An exposed protein surface asks a binder to do two kinds of chemistry at once. Greasy side chains are worth covering, but the charged and polar groups beside them are comfortable in water and need new partners if they lose it. This site on calponin/transgelin from Protostomia has just such a mixture, with phenylalanine and methionine lying among glutamates, glutamines and threonines.

The target sequence is: MQPRNKQQEQEVLDWIAGVLGEKLPPGAYEDVLKDGVVLCKLANKLAPGSIKKIQERGTNFQLMENVQRFQAAIKKYGVPEEEIFQTADLFERRNIPQVTLCLYSLGRIHSSYLSNSVNLVG

The starting design is a 75-residue minibinder: SREERRRFLERQLEELYRGYSRRERPLLRRMRFLSRKGGKEAEKAFEEVYKAFAKLEATHRIQRRKIYRELRALD

Here is the predicted structure of the unmutated complex.
């Protein structure tokens, strides 16, 4: 298990805030991400329409559903499944470094689409 | 051959995902039902189902990583 890297966590949060064009909720890195709302908004910004319903409030299960919808959306977007964090990695804080690696992978995939879109006009 | 081994591993991966989906679905359905019902008994039952779900996820990751490791070794 990799140790947590606070610089990488802040870089991820800064990237997400930039993509969303808004400030993120206050709190610790894992608490900002835990309810899945920020993550689902991110997925919708990267691929509009990929998540039809985001539970901004609700039971722990409804918030867990947000995280699962995010996982499915980024898998379809192109993140390799072995790089996608599992629900318990975030919800129970079992492997926060895996959450961060997943979000870096998502950022790489997004960046490659931007480059390829410019080059694929024909 | 390497291509035959790759096809075998890819089929094993497909079967793994199918089995996971089959086991995951009733756990998610039950968690959704229990979360809507509410109350101390439902919350206790929810925690039991969530433990089973978390174990299913962890087992799936271990099994999936084994197959991917073998696939990567063929490259």
């Amino acid at each position: 298990m990799q140790p947590r890297n606070k610089q990488q966590e802040q870089e991820v949060l800064d990237w997400i805030a930039g993509v969303l064009g808004e400030k993120l909720p206050p709190g610790a890195y894992e608490d900002v991400l835990k309810d899945g709302v920020v993550l689902c908004k991110l997925a919708n910004k990267l691929a509009p329409g990929s998540i039809k319903k985001i539970q901004e409030r609700g039971t722990n299960f409804q918030l867990m559903e947000n995280v699962q919808r995010f996982q499915a959306a980024i898998k379809k977007y192109g993140v390799p499944e072995e790089e996608i964090f599992q629900t318990a990695d975030l919800f129970e804080r079992r492997n926060i470094p895996q959450v961060t690696l997943c979000l870096y992978s998502l950022g790489r995939i997004h960046s490659s689409y931007l480059s390829n879109s410019v080059n694929l006009v024909g | 051959s390497r291509e035959e081994r790759r096809r075998f591993l890819e089929r094993q991966l497909e079967e793994l995902y199918r089995g996971y989906s089959r086991r995951e679905r009733p756990l998610l359905r039950r968690m959704r039902f229990l979360s809507r019902k509410g109350g101390k008994e439902a919350e206790k039952a929810f925690e039991e189902v969530y433990k089973a779900f978390a174990k299913l996820e962890a087992t799936h990751r271990i099994q999936r990583r084994k197959i991917y490791r073998e696939l990567r070794a063929l490259d």

The structures and binding effects described here are computed predictions, not measurements.

The binder meets the target with two helices. Its first lies mainly against the target's F61, M64 and E65, while its second reaches from that patch across the target's E92, T87 and Q86 to E81. Each step makes one or more mutations in the template, meaning the best design so far. Mutated positions always belong to the binder.

Step 1 is F46Q, in the second helix, where the phenylalanine rests against the target's F61. The binder ends up with worse predicted binding, and the template stays. The variant has no reliable placement on the target, so its contacts are unknown, but a polar amide is plausibly a poor partner for an aromatic ring.

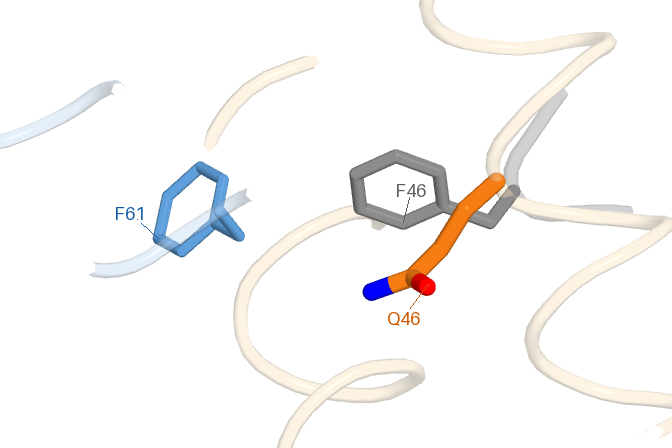
F46Q is overlaid on the earlier design's pose near target F61, with the old side chain gray, the new one orange and target residues blue. Here and below, any dashes link polar atoms that lie close in one sampled model; the text goes by what most predictions agree on, which may be fewer bonds.

Step 2 is Y50H. This second-helix tyrosine lies against the target's M64 and E92 and hydrogen bonds to the latter. With histidine in place, modelled binding is weaker than the template's. No dependable bound structure emerges; the shorter ring may be unable to cover the methionine and reach the glutamate together.

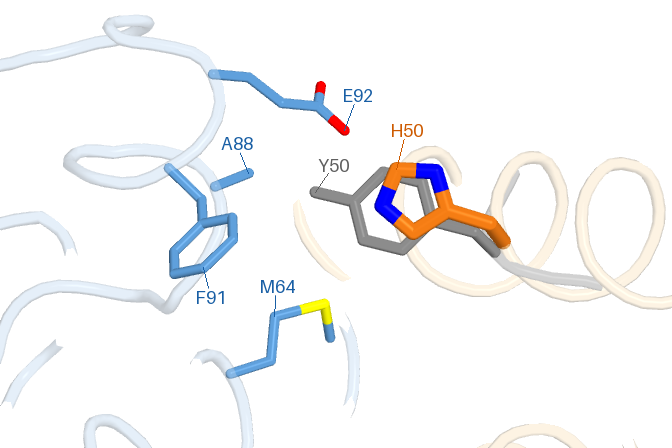
Y50H is shown with target M64, A88, F91 and E92.

Step 3, R32V+Y50W, changes the same tyrosine along with a first-helix arginine that leans on target F61 and forms a salt bridge with target E65. Once both are in the sequence, affinity is expected to be lower, and the binder's position becomes uncertain. Valine cannot make the salt bridge, and tryptophan adds bulk while dropping the hydroxyl, so either could be responsible.

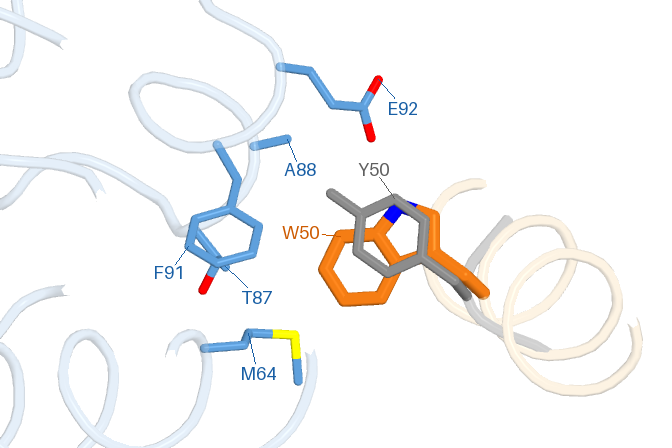
Y50W is overlaid on the earlier design's pose among target M64, T87, A88, F91 and E92.

Step 4 is S35A, at a first-helix serine that touches target F61. This binder also ends up binding worse in the prediction, with no trustworthy pose. Only a hydroxyl has gone, which suggests that a polar group is useful here.

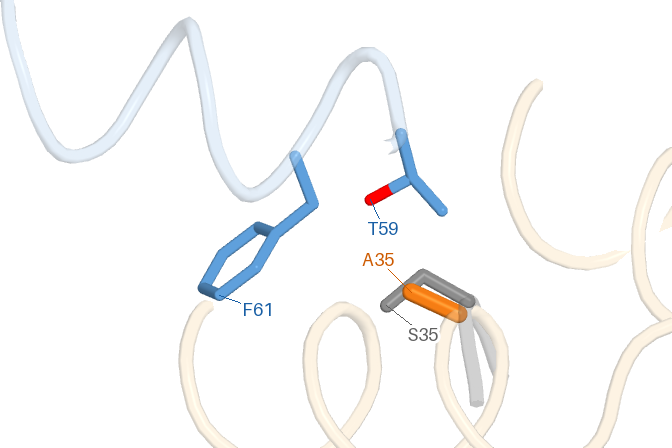
S35A is shown beside target T59 and F61.

Step 5 is E24D+Y68F. E24, in the first helix, grazes target Q68, and Y68, in the second, grazes target E82. With the pair in place, predicted binding is weaker than the template's. The complex is poorly defined, and such faint original contacts do not explain the loss.

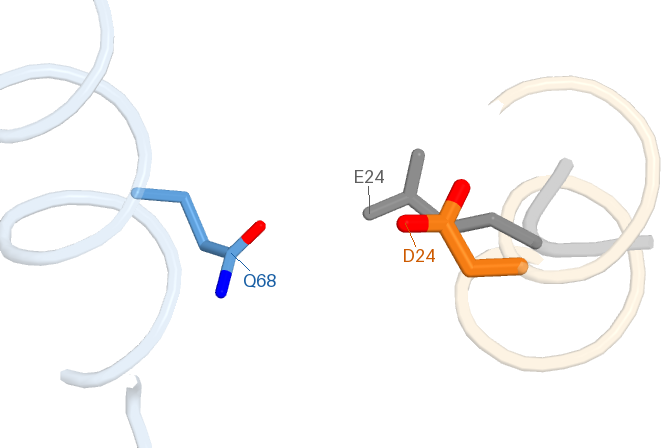
E24D is shown with target Q68.

Step 6, R64F, replaces a second-helix arginine that lies against target E81 in a salt bridge. Once phenylalanine is there, computed affinity drops. There is no firm pose to inspect, but a nonpolar ring probably leaves the carboxylate without a suitable partner.

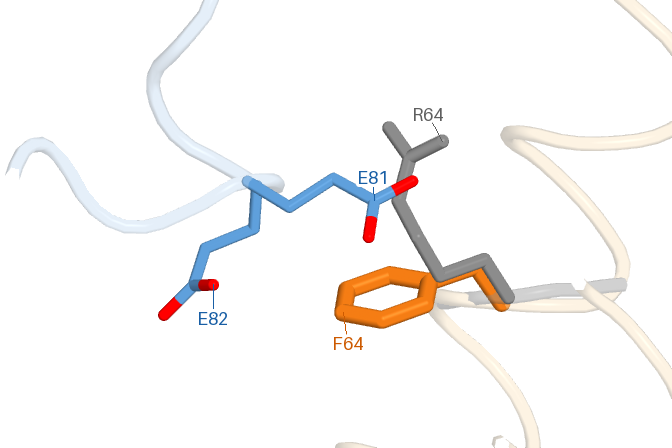
R64F is shown near target E81 and E82.

Step 7 is E57L+A58T, in the middle of the second helix. E57 nestles against target Q86 and T87, making a backbone hydrogen bond with Q86 and bonding to the side chain of T87 and the backbone of T87 and A88. Binder A58 only brushes Q86. The variant ends up with worse predicted binding and no settled position. Leucine's side chain cannot hydrogen bond, a likely cause, although threonine's modest helix propensity could also contribute.

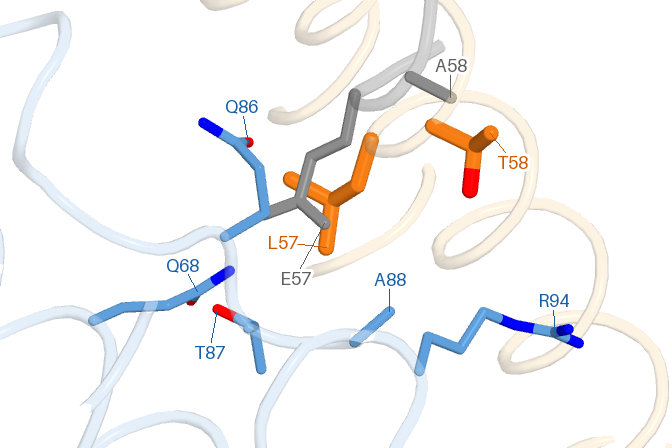
E57L+A58T is shown with target Q68, Q86, T87, A88 and R94.

Step 8, S35D, returns to the serine beside target F61. With aspartate in place, predicted binding is stronger than for the starting design, and this variant becomes the template. D35 keeps the F61 contact and also meets T59, in a target loop, with a hydrogen bond. A carboxylate is a good acceptor for a threonine hydroxyl, and a preference for polar groups here would also fit the alanine result.

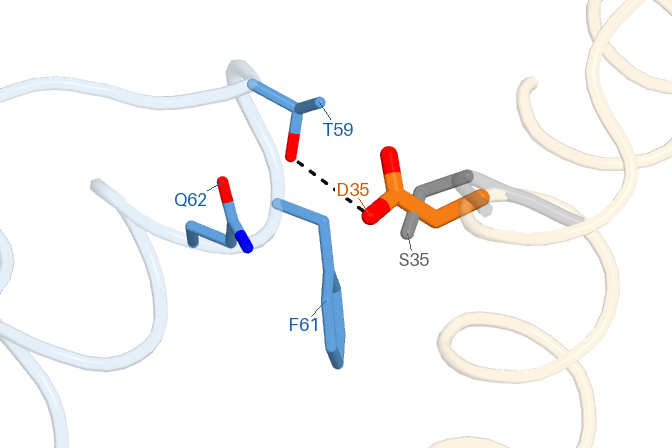
S35D is shown with target T59, F61 and Q62.

Step 9 is F46M+A52Q, both in the second helix. F46 rests on target F61, while A52 has no lasting contact with the target. Once these are in the sequence, affinity is predicted to be higher, and both are carried forward. M46 still lies against F61, and Q52 finds no steady partner. Methionine stays hydrophobic, unlike the glutamine tried at 46, and may fit more flexibly than phenylalanine, but the contacts do not reveal which mutation helps.

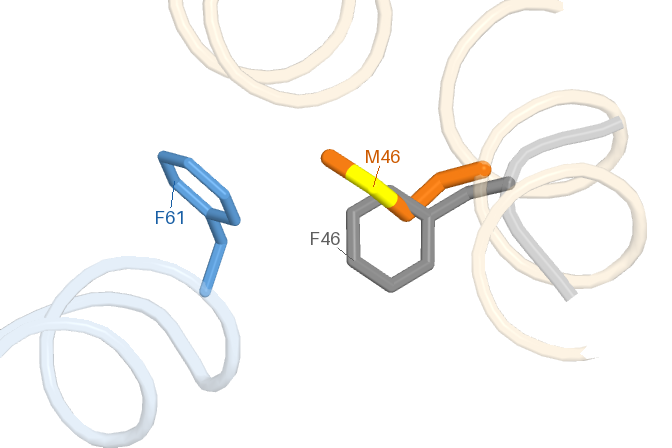
F46M is shown against target F61.

Step 10 is R32M+Y50F. The arginine touches target F61 and pairs with E65; the tyrosine covers target M64 and bonds to E92. The binder ends up binding far worse in the model, so the template stands. M32 still touches F61, and F50 sits against target M64, T87, F91 and E92, but the salt bridge and hydrogen bond are gone. Packing apparently cannot make up for these polar links, though their separate costs are unknown.

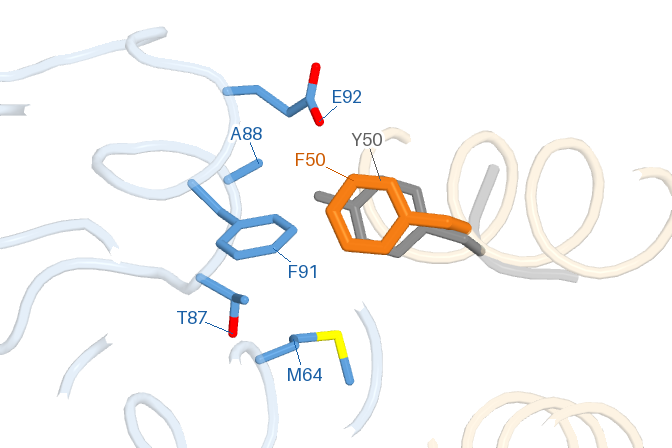
Y50F is shown among target M64, T87, A88, F91 and E92.

Step 11, A58L, enlarges the alanine that skims target Q86. With leucine in place, predicted binding is about the same as the template's, and the mutation is not kept. L58 reaches R94 in a target loop, presumably along the arginine's hydrocarbon stem, but that contact brings no clear benefit in this design.

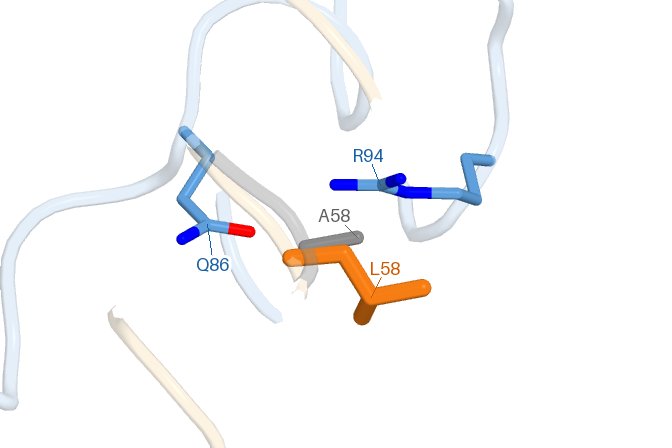
A58L is shown with target Q86 and R94.

Step 12 is H60Y+R64Q, one turn apart on the second helix. H60 hardly reaches target E81, and in the current template R64 forms its salt bridge with target E82. Once both mutations are in, expected affinity rises, giving a new template. Y60 lies against E81 and hydrogen bonds to it, while Q64 bonds to E81 and rests on E82.

Their neighbours adjust too. Binder R61 gives up its salt bridge with target D89 to settle against E82 and bond to its backbone, and binder Y68 gains a hydrogen bond to E82. The benefit probably comes from this network, and neither mutation can be credited alone. Glutamine can donate hydrogen bonds, which the phenylalanine tried at 64 cannot.

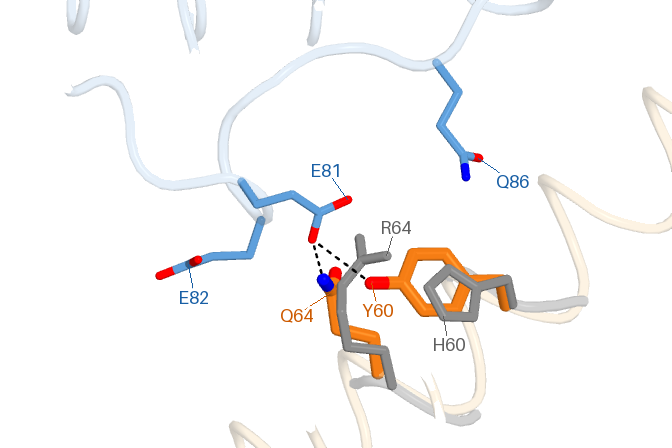
H60Y+R64Q is shown with target E81, E82 and Q86.

Step 13 is A58L+R61K. A58 brushes target Q86, while R61 lies along target E82 and Q86 and bonds to the backbone of E82 and I84. The binder ends up with worse predicted binding, and neither mutation is kept. K61 bonds to the backbone of target E81 and I84 and still touches Q86, but no longer rests on E82; L58 only grazes Q86 and R94. Lysine's compact amine may be a poor substitute for arginine's broad, flat set of donors.

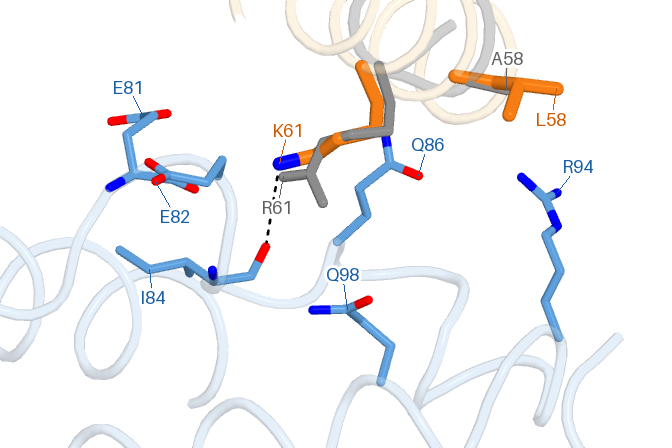
A58L+R61K is shown with target E81, E82, I84, Q86, R94 and Q98.

Step 14, Y50L+R61D, replaces both that backbone-binding arginine and the tyrosine at target M64 and E92. With these in place, computed binding is far weaker than the template's, and no convincing complex forms. Leucine cannot bond to E92, and aspartate would bring negative charge toward backbone carbonyls and glutamates, so both are plausible causes.

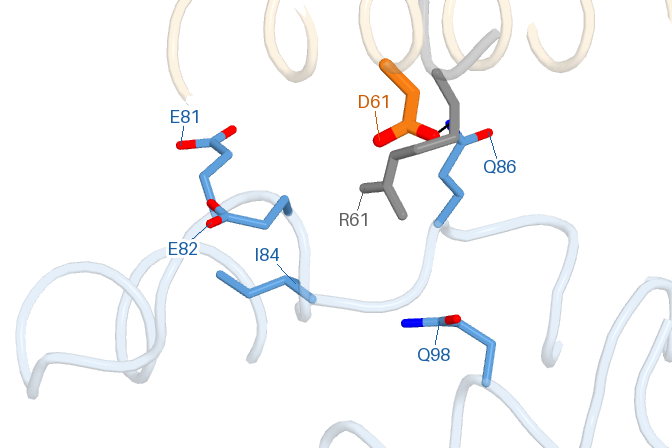
R61D is shown with target E81, E82, I84, Q86 and Q98.

Step 15 is Y50E+F53R, changing the same tyrosine and a second-helix phenylalanine that sits on target T87. Once both rings give way to charges, predicted affinity is far lower, and the binder cannot be placed reliably. E50 may repel target E92, and either new charge could be costly to pull out of water.

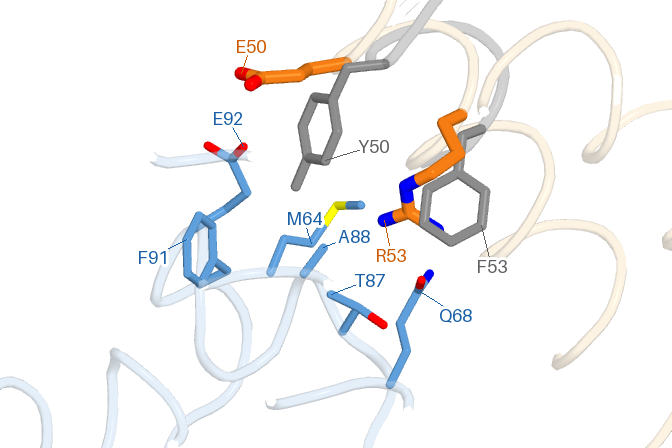
Y50E+F53R is shown with target M64, Q68, T87, A88, F91 and E92.

Step 16 tries A58L alone on the current template, where the alanine still just skims target Q86. The binder ends up binding better in the prediction, and leucine joins the template. L58 rests against target R94, and binder Y17 picks up contact with target E81. The same mutation is neutral in step 11, and the two backgrounds differ only by H60Y+R64Q, so that pair may seat the helix in a way that lets leucine pay off. This result also points to R61K as the liability in step 13.

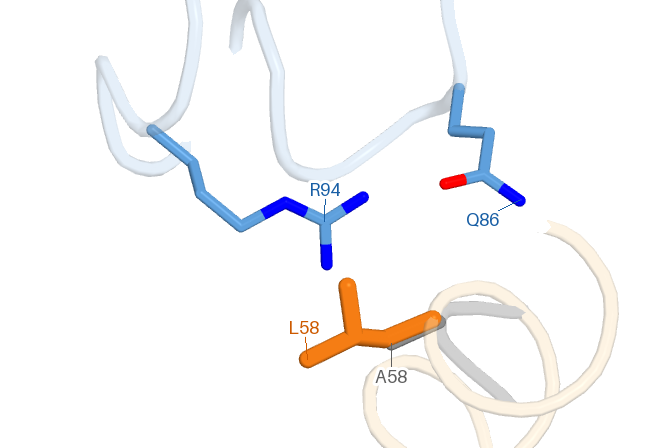
A58L is shown beside target Q86 and R94.

Step 17 revisits Y50H, with the tyrosine still covering target M64 and bonding to E92. With histidine in place, modelled binding is far weaker than the template's, and there is no credible pose. The gains elsewhere do not seem to have made the tyrosine dispensable.

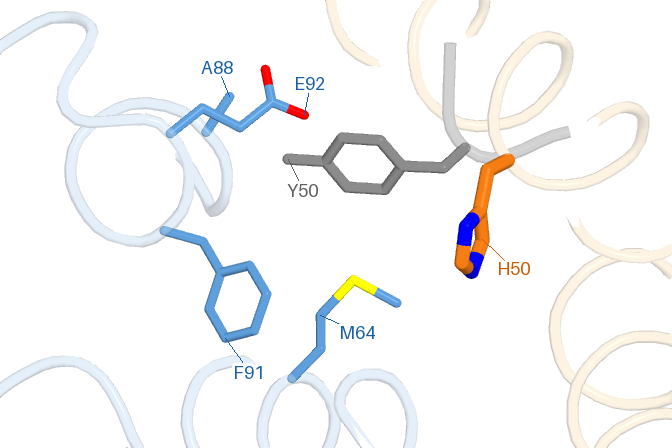
Y50H is shown among target M64, A88, F91 and E92.

The best design overall is the template from step 16, carrying S35D+F46M+A52Q+A58L+H60Y+R64Q. It is predicted to bind far better than the starting design, with a confidently modelled interface.

Its sequence is: SREERRRFLERQLEELYRGYSRRERPLLRRMRFLDRKGGKEAEKAMEEVYKQFAKLELTYRIQQRKIYRELRALD

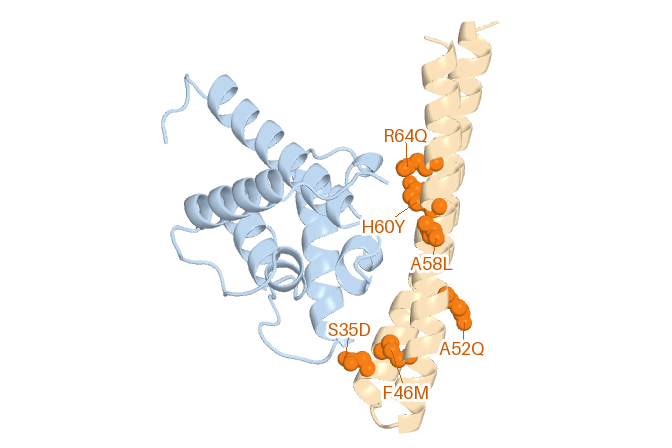
The whole final complex is shown with the target pale blue, the binder pale orange and the side chains that differ from the start as orange spheres.

Around the target's F61 and M64, the predictions favor a hydrophobic cover with polar edges. Binder M31 and M46 supply the cover, while D35 accepts a hydrogen bond from target T59 and R32 pairs with target E65. In the middle, they favor tyrosine at 50, whose ring and hydroxyl serve target M64 and E92 together; every variant that replaces it fares worse. Alongside it, binder F53 covers target T87, and E57 hydrogen bonds at target Q86 and T87.

At the target's acidic E81 and E82, the favored arrangement is a spread of hydrogen bond donors, which need not all be charged: binder Y60, Q64 and Y68, with R61 holding the target backbone. With those in place, leucine at 58 adds useful packing against target R94.

The predictions argue against glutamine at 46, alanine at 35, histidine at 50 and phenylalanine at 64. Less directly, because the evidence comes from paired mutations, they also discourage replacing R32, E57 or R61, or putting charges at 50 and 53. On this surface, they favor added packing that leaves the target's polar groups with partners.